User: What chemical problem does this site on a predicted kinase from Alphaproteobacteria pose?

Target: MSLEKPTLHLVCGKIAAGKSSLTSALGKQPHTVVVVEDYWLAHLFPGEQNSLADYVRNATRLRDAMSGHLIDLLRSGLSVVLDFPANTPVIRAWMRSLFEEVRCGHQLHYLDVPDEVCKSRLSRRNSDGTHEFTVSDDDFALFTKHFVPPAPEEGFDVVLHRAYPPITLSQLRQARAGRG

Starting minibinder, 65 residues: GPSRAVALFAAALYYRGFDEDDEDDKELLKELKEAIKEEADDDDDSEEKEKKMFQRARKLMRRLR

A model of the two together, with the target as the first chain:
């Protein structure tokens, strides 16, 4: 049996929408590698992440350096999950360039979770029963100000995630089959 | 919650498509500079305060992903 067609997985959504849980779940699939931007930045640039300008410069260097490697992974038959921000058209265009170069599959996972669910998840992250960190409405608005949902003209194969908790593939297939 | 400057740093890190020619990114940077100035009202080391704020934002982003 030949390997399944490799797929590049991109994940976007508002803060606390569940991106980390989804990237972890996707990474458990056979022949799948998760690439985590924060891990690479921390190991390549220790002590060099002291300002926004540093971060932008180093993240750009990382993307440039990793593009060829990501392409090689995909061409070798491995699926890749990018745990990189995919919340703006600019970064999604870079991700598109990877799977277009390889001519492999892709899925843009859009976690379209209601704001109140995201805020509730943030408040429940305190494990000792206290609210050590509470996100105000103003803070949430600031964190999400620059989120741009994927638009149809961007041309991605979007996988929409609206359920809370996430729905199974069986449940998704039932919803798509229609009611006829 | 986080100070305004920390929140603005976190927003910038969250989107990571910063472009000096992008109007939304220019506005974010302007708001960040204003927030840092407001929080550095006392005396010395606004550069050191900025570094601390940035590190707090990075910790927040890891926690809230």
């Amino acid at each position: 049996m030949s390997l399944e067609k490799p797929t590049l997985h991109l994940v976007c959504g508002k803060i606390a929408a569940g991106k980390s849980s989804l990237t972890s779940a996707l990474g458990k699939q056979p022949h799948t590698v998760v690439v985590v931007e924060d891990y690479w930045l921390a190991h390549l640039f220790p002590g060099e992440q002291n300002s926004l300008a540093d971060y932008v410069r180093n993240a750009t260097r990382l993307r440039d350096a990793m593009s060829g490697h990501l392409i090689d992974l995909l061409r070798s038959g491995l699926s890749v999950v990018l745990d990189f921000p995919a919340n703006t058209p600019v970064i999604r265009a870079w991700m598109r360039s990877l799977f277009e170069e390889v001519r492999c599959g892709h899925q843009l996972h859009y976690l379209d979770v209601p704001d109140e669910v995201c805020k509730s998840r943030l408040s429940r992250r305190n494990s000792d029963g206290t609210h050590e960190f509470t996100v105000s409405d103003d803070d949430f608005a600031l964190f999400t100000k620059h989120f741009v949902p994927p638009a149809p003209e961007e041309g991605f194969d979007v996988v929409l995630h609206r359920a809370y908790p996430p729905i199974t593939l069986s449940q998704l297939r039932q919803a798509r089959a229609g009611r006829g | 919650g986080p100070s305004r400057a920390v929140a603005l740093f976190a927003a910038a890190l969250y989107y990571r498509g910063f472009d000096e020619d992008d109007e939304d990114d220019k506005e974010l940077l302007k708001e960040l500079k204003e927030a840092i100035k407001e929080e550095a009202d006392d005396d010395d080391d606004s550069e050191e305060k900025e570094k601390k704020m940035f590190q707090r934002a990075r910790k927040l982003m890891r926690r809230l992903r």

Model: It mixes oily side chains, which favor burial, with charged groups and exposed backbone, which need polar partners once water is displaced. The binder must accommodate both with three helices. All structures and binding outcomes here come from a prediction model, not from measurement. Each design is built on and compared with the incumbent, the best so far, and edits always name binder residues.

User: After Y14L/Y15S/L28S, does binding go down?

Model: No, it is predicted to stay about level, so the start remains the incumbent. In helix 1, Tyr14 hydrogen-bonds to the target's Gly13 backbone, whereas leucine lies against the target's Leu52 and Tyr55 in a shifted pose. Serines at 15 and 28 give up packing against the target's His146. A new salt bridge from binder Arg4 to target Asp139 may compensate.

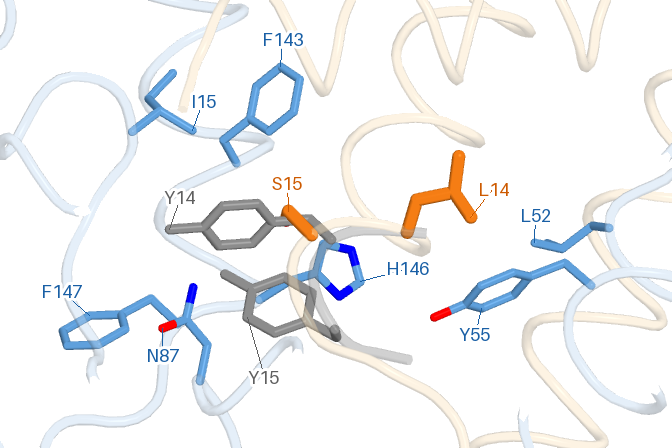
Y14L and Y15S near target Ile15, Leu52 and His146, with old side chains gray, new ones orange and target residues blue. Each close-up shows one of several predicted models, with close polar atoms joined by dashes; the text counts only contacts that most of the models share.

User: Is R16V/L60F worth pursuing?

Model: Not for binding, which is predicted to be essentially unchanged. Loop residue Arg16 forms salt bridges with the target's Glu37 and Asp38; valine trades them for nonpolar contact with the target's Pro85 and Ile91. In helix 3, Phe60 meets the same target rings as leucine, Phe133 and Phe143.

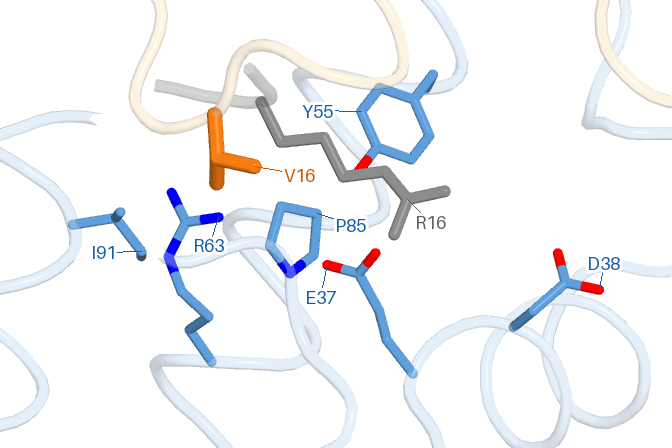
R16V with target Glu37, Asp38, Pro85 and Ile91.

User: Relative to the incumbent, is R16G/R56N tighter or looser?

Model: Tighter in the prediction, and it becomes the incumbent. Gly16 only grazes the target, and position 56 has no steady partner before or after. Binder Ala11 and Tyr15 now reach target Phe143. Neither edit is isolated, but the Arg16 salt bridges again look dispensable, perhaps because they barely repay the cost of shedding water.

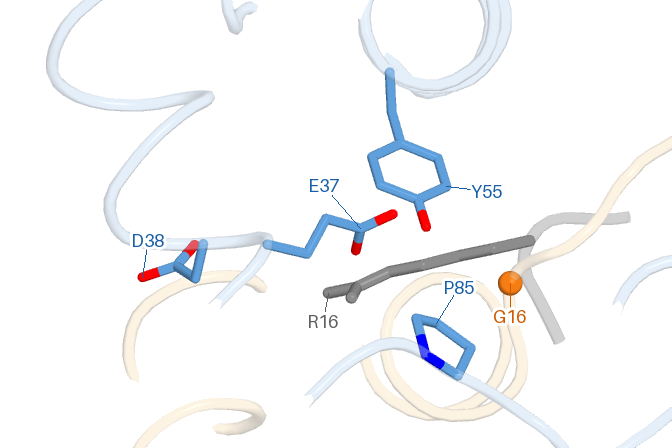
R16G with target Glu37, Asp38 and Tyr55.

User: How does A11M/L13W/E31W/R58S alter recognition?

Model: Predicted recognition worsens sharply, with no reliable placement of the binder. In the incumbent, Ala11, Leu13 and Arg58 rest against the target's Phe143, Tyr55 and Gln49 respectively, while Glu31 is peripheral. Added bulk might crowd helix 1, but no single edit can be blamed.

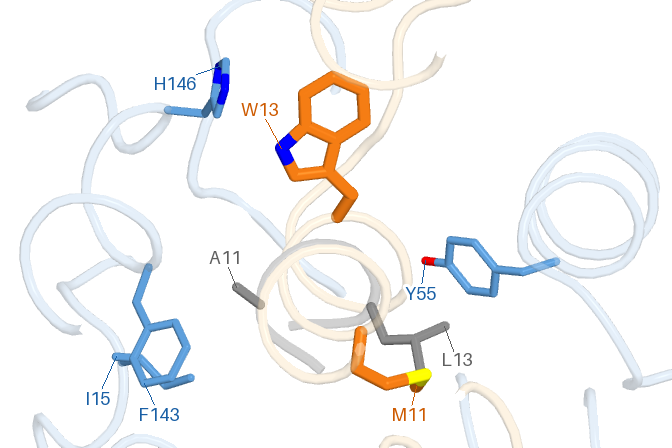
L13W and A11M laid onto the earlier pose, near target Tyr55 and Phe143.

User: Does P2R/L29Y/E31I raise, lower or preserve binding?

Model: It lowers predicted binding greatly, leaving no trustworthy pose. The incumbent's Pro2 lies against target Phe133, while Leu29 and Glu31 in helix 2 contribute little or no contact. So little lost contact hardly explains the drop.

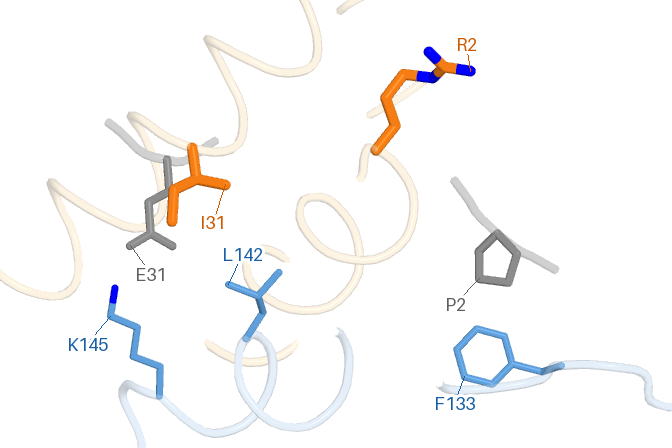
P2R and E31I laid onto the earlier pose, near target Phe133, Leu142 and Lys145.

User: After L8R/G16A/E27A/K51G, does binding fall?

Model: Yes, steeply in the model, which cannot settle on a pose. Arginine puts a charge where Leu8 meets the target's oily Leu142, and Ala27 cannot keep glutamate's salt bridge to target Lys145. Gly51 removes a side chain that touches target Asn50 and may weaken helix 3. These, or the added methyl at 16, could each contribute.

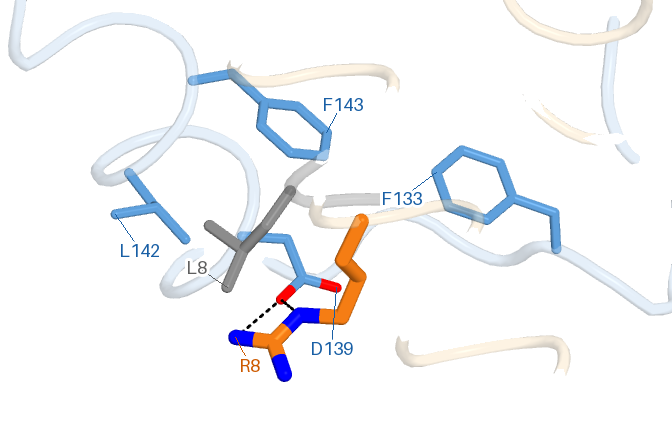
L8R with target Asp139, Leu142 and Phe143.

User: Is F9L/A11W/G16F worth pursuing?

Model: No, it is predicted to bind worse. Leu9 keeps the contact with target Leu52. Trp11 extends from the target's Phe143 to Ile15, Phe133 and Val135, and Phe16 reaches its Phe143 and His146. However, binder Tyr14 loses its hydrogen bond and packing with target Lys14, suggesting that the new rings displace existing contacts.

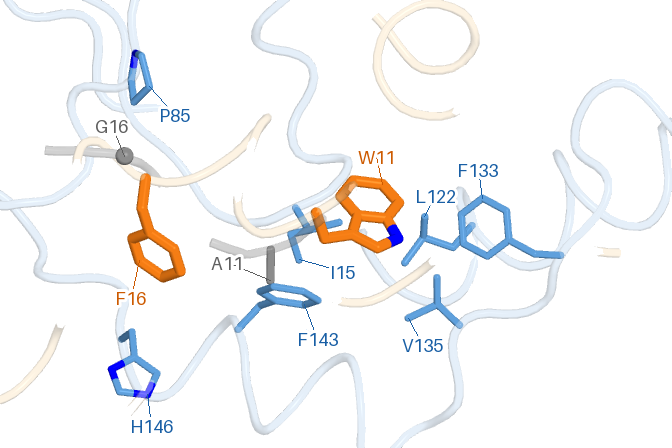
A11W and G16F with target Ile15, Phe133, Phe143 and His146.

User: Is L8Q/Y14F/D24S/R58T tighter or looser?

Model: Far looser by prediction, and its placement is uncertain. Phe14 lacks the hydroxyl available for bonding to the target's Lys14 backbone. Gln8 brings polarity to the contact with target Leu142, Thr58 shortens the side chain beside target Gln49, and Asp24 is marginal to begin with. Their effects cannot be separated.

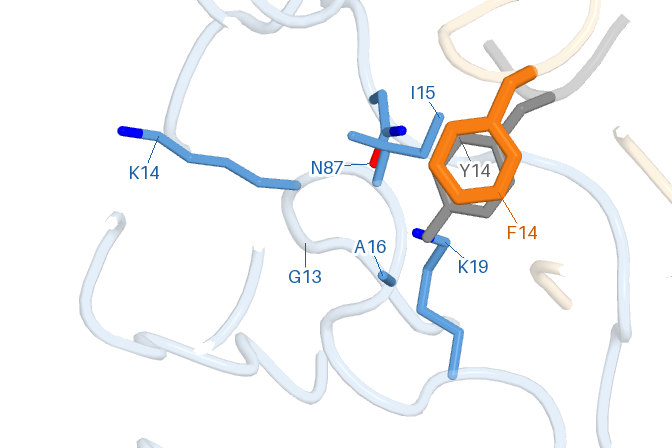
Y14F with target Lys14, Ile15 and Asn87.

User: How does A7I/Y15L/F54E/R58I alter recognition?

Model: Modelled recognition worsens, and the pose shifts. Ile7 gains contact with the target's Asp139 and Leu142, but Leu15 loses tyrosine's backbone hydrogen bonds to the target's Ile15 and Phe143. Phe54 covers the target stretch from Gln49 to Leu52; glutamate keeps only Ser51 and a bond to the Leu52 backbone, while Ile58 hardly reaches Gln49. Uncovering that stretch is a plausible cost.

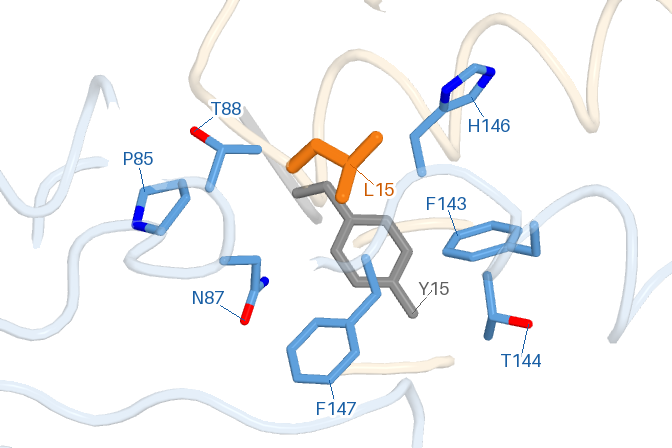
Y15L with target Thr88, Phe143, His146 and Phe147.

User: Does R4Q/Y14F/L28I/M61F raise, lower or preserve binding?

Model: It lowers it drastically in the prediction, and no dependable pose emerges. Only Tyr14 has substantial contacts to lose, with the target's Lys14 and Ile15. Arg4 and Met61 merely brush the target, and Leu28 has no steady partner, so the cause is unclear.

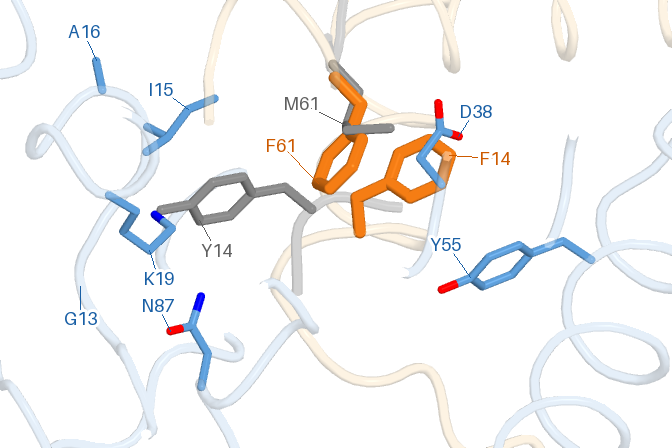
Y14F and M61F with target Ile15, Asp38 and Tyr55.

User: After A7L/Y14F/Q55H, does binding go down?

Model: No, it is expected to stay about level, and the incumbent stands. Leu7 adds target Asp139 to its Phe143 contact. Phe14 loses the hydrogen bond but still lies against the target's Lys14 and Ile15, now with Asn87. His55 keeps a bond to target Asn50 and drops one to Gln49. Y14F can therefore be tolerated, which points toward its companions in the earlier collapses.

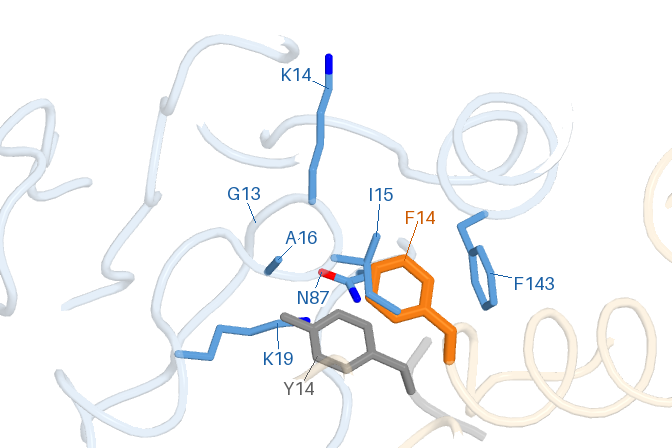
Y14F with target Lys14, Ile15, Asn87 and Phe143.

User: Is A7L/Y14V/F54G worth pursuing?

Model: No, predicted binding is far worse, without a credible pose. Leu7 is tolerated in the previous design, so suspicion falls on the two lost rings. Val14 has less reach toward the target's Lys14 and Ile15, and Gly54 offers no side chain to its Gln49–Leu52 stretch.

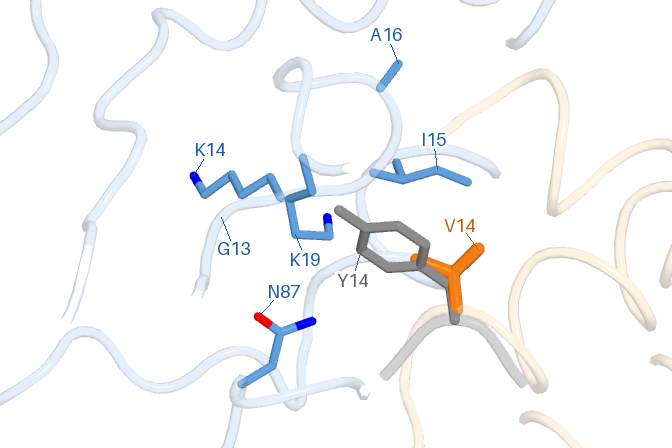
Y14V with target Lys14, Ile15 and Asn87.

User: Is L29Q/L32F tighter or looser?

Model: Looser, according to the model. In helix 2, Gln29 gains a faint contact with target Leu52 and Phe32 loses one, while binder Leu60 leaves target Phe133. These small changes explain little; the leucines may help the binder's own packing.

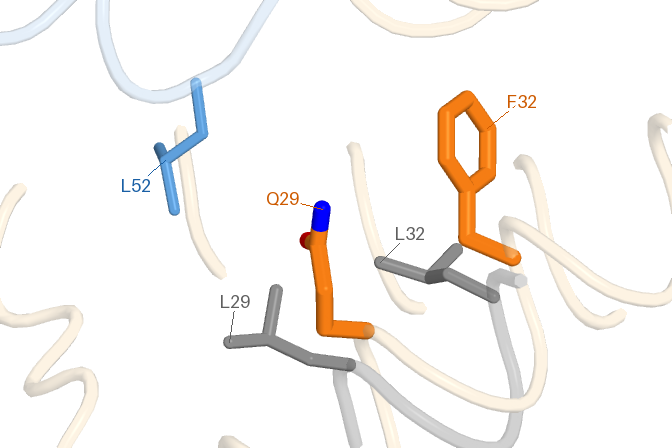
L29Q and L32F near target Leu52, with the old binder laid onto the new pose.

User: How does A7L/Y14F/E50F alter recognition?

Model: Predicted recognition improves greatly, making this the incumbent. In helix 3, Glu50 only skims target Asn50, whereas phenylalanine spreads across the target's Gln49, Asn50, Ser51 and Leu52. The pose shifts: Leu7 meets target Asp139, and the Phe14 backbone bonds to target Asn87. Since A7L/Y14F is level when paired with Q55H, Phe50 is the likeliest source of the gain, its flat ring covering surface that glutamate leaves open.

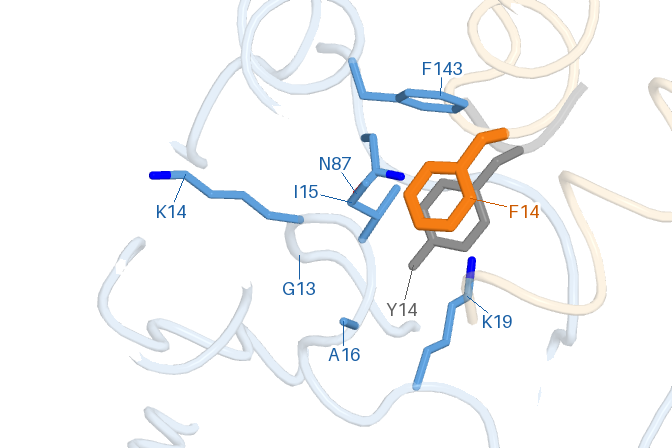
Y14F with target Lys14, Ile15, Asn87 and Phe143.

User: Does Y15F/D24S/F50E/R63D raise, lower or preserve binding?

Model: It lowers predicted binding. Glu50 again scarcely contacts the target, Phe15 loses the hydrogen bond to the target's Phe143 backbone, and position 24 stays marginal. Asp63 gains a salt bridge with target Arg125 and a bond to His131, yet these do not rescue the design. That fits an important role for Phe50 without isolating it.

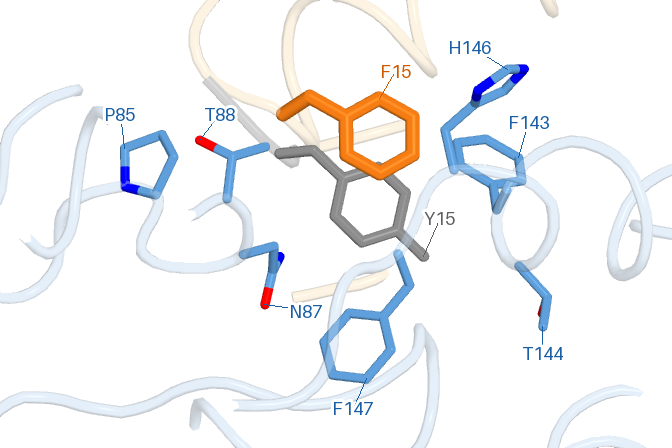
Y15F with target Thr88, Phe143, His146 and Phe147.

User: After F14R/Y15L/D24A/E31Q, does binding fall?

Model: Yes, the computed drop is large. Arg14 gives up the ring's packing with the target's Lys14 and Ile15, along with the Asn87 bond. Leu15 keeps only target His146 from tyrosine's broad footprint. Positions 24 and 31 have little contact to lose, so the helix 1 edits are the likelier cause; a positive charge probably suits the neighborhood of target Lys14 poorly.

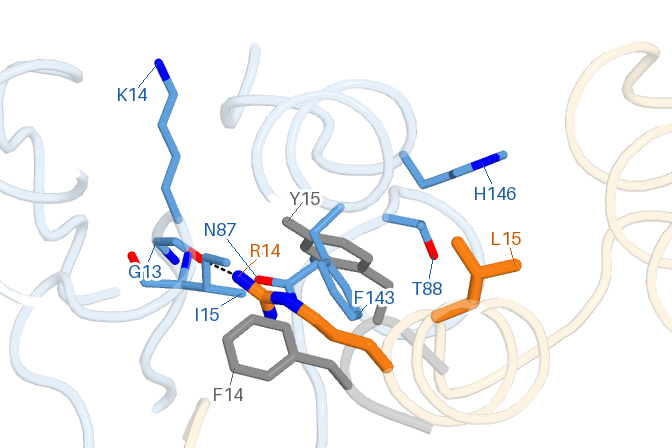
Y15L and F14R with target Lys14, Ile15, Asn87 and His146.

User: Is Y15F/K59Y/R65F worth pursuing?

Model: No, it is predicted to bind far worse. Phe15 retains tyrosine's packing without its hydrogen bond, and Tyr59 adds a bond to target Glu132. At the binder's end, Phe65 loses arginine's salt bridge with target Asp83 and the backbone bonds with the target's Lys19 and Ser20. Losing that polar anchor seems the main cost, though it is not tested alone.

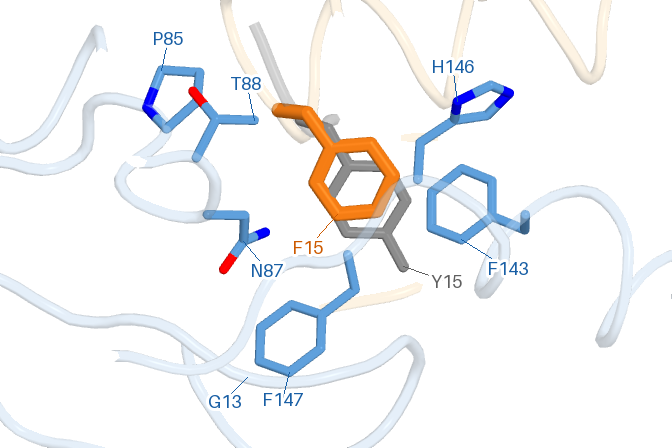
Y15F with target Asn87, Phe143, His146 and Phe147.

User: Is A11I/Y15M/K33E/R63Q tighter or looser?

Model: Tighter in the prediction, so it takes over as incumbent. Ile11 extends alanine's contact with target Phe143 to Leu142 and His146, a nonpolar branch well matched to those side chains. Met15 gives up tyrosine's hydrogen bond but lies against the target's Thr88 and His146, bonding to Thr88 through its backbone. Glu33 still touches target Leu52. Gln63 keeps its backbone bond to target Arg125 and adds His131 and Phe133. The credit belongs to the set.

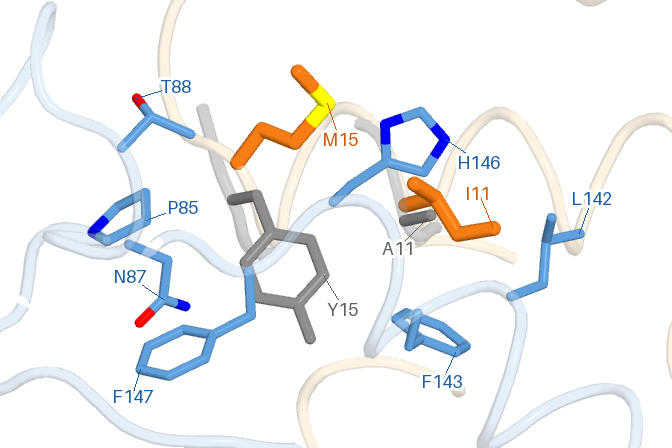
Y15M and A11I with target Thr88, Leu142, Phe143 and His146.

User: Which design is best overall?

Model: That one, with a confidently modelled interface and far better predicted binding than the start. It carries R16G/R56N, A7L/Y14F/E50F and A11I/Y15M/K33E/R63Q.

Final sequence: GPSRAVLLFAIALFMGGFDEDDEDDKELLKELEEAIKEEADDDDDSEEKFKKMFQNARKLMRQLR

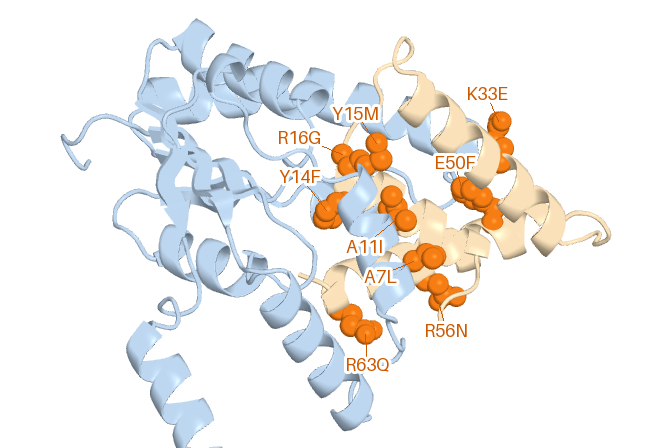
The whole final complex, with the target pale blue, the binder pale orange and side chains that differ from the start as orange spheres.

User: What does this target want from a binder?

Model: The predictions favor nonpolar coverage of two regions. In helix 1, medium-sized Leu7, Ile11 and Met15 cover the target's Asp139, Leu142, Phe143 and His146, while a ring at 14 lies against its Lys14 and Ile15. In helix 3, Phe50 and Phe54 cover the target's Gln49 to Tyr55. They also favor glycine at 16 and polar anchors at the binder's end: Gln63 by the target's Arg125 and Phe133, and Arg65 paired with its Asp83.

Designs fare worse in the predictions when they put polar residues at 8, arginine at 14 or very bulky groups at 11 and 16, or when they remove Phe50, Phe54 or Arg65. Because the edits come in groups, these warnings are inferences, and an added contact or salt bridge is no guarantee of better predicted binding.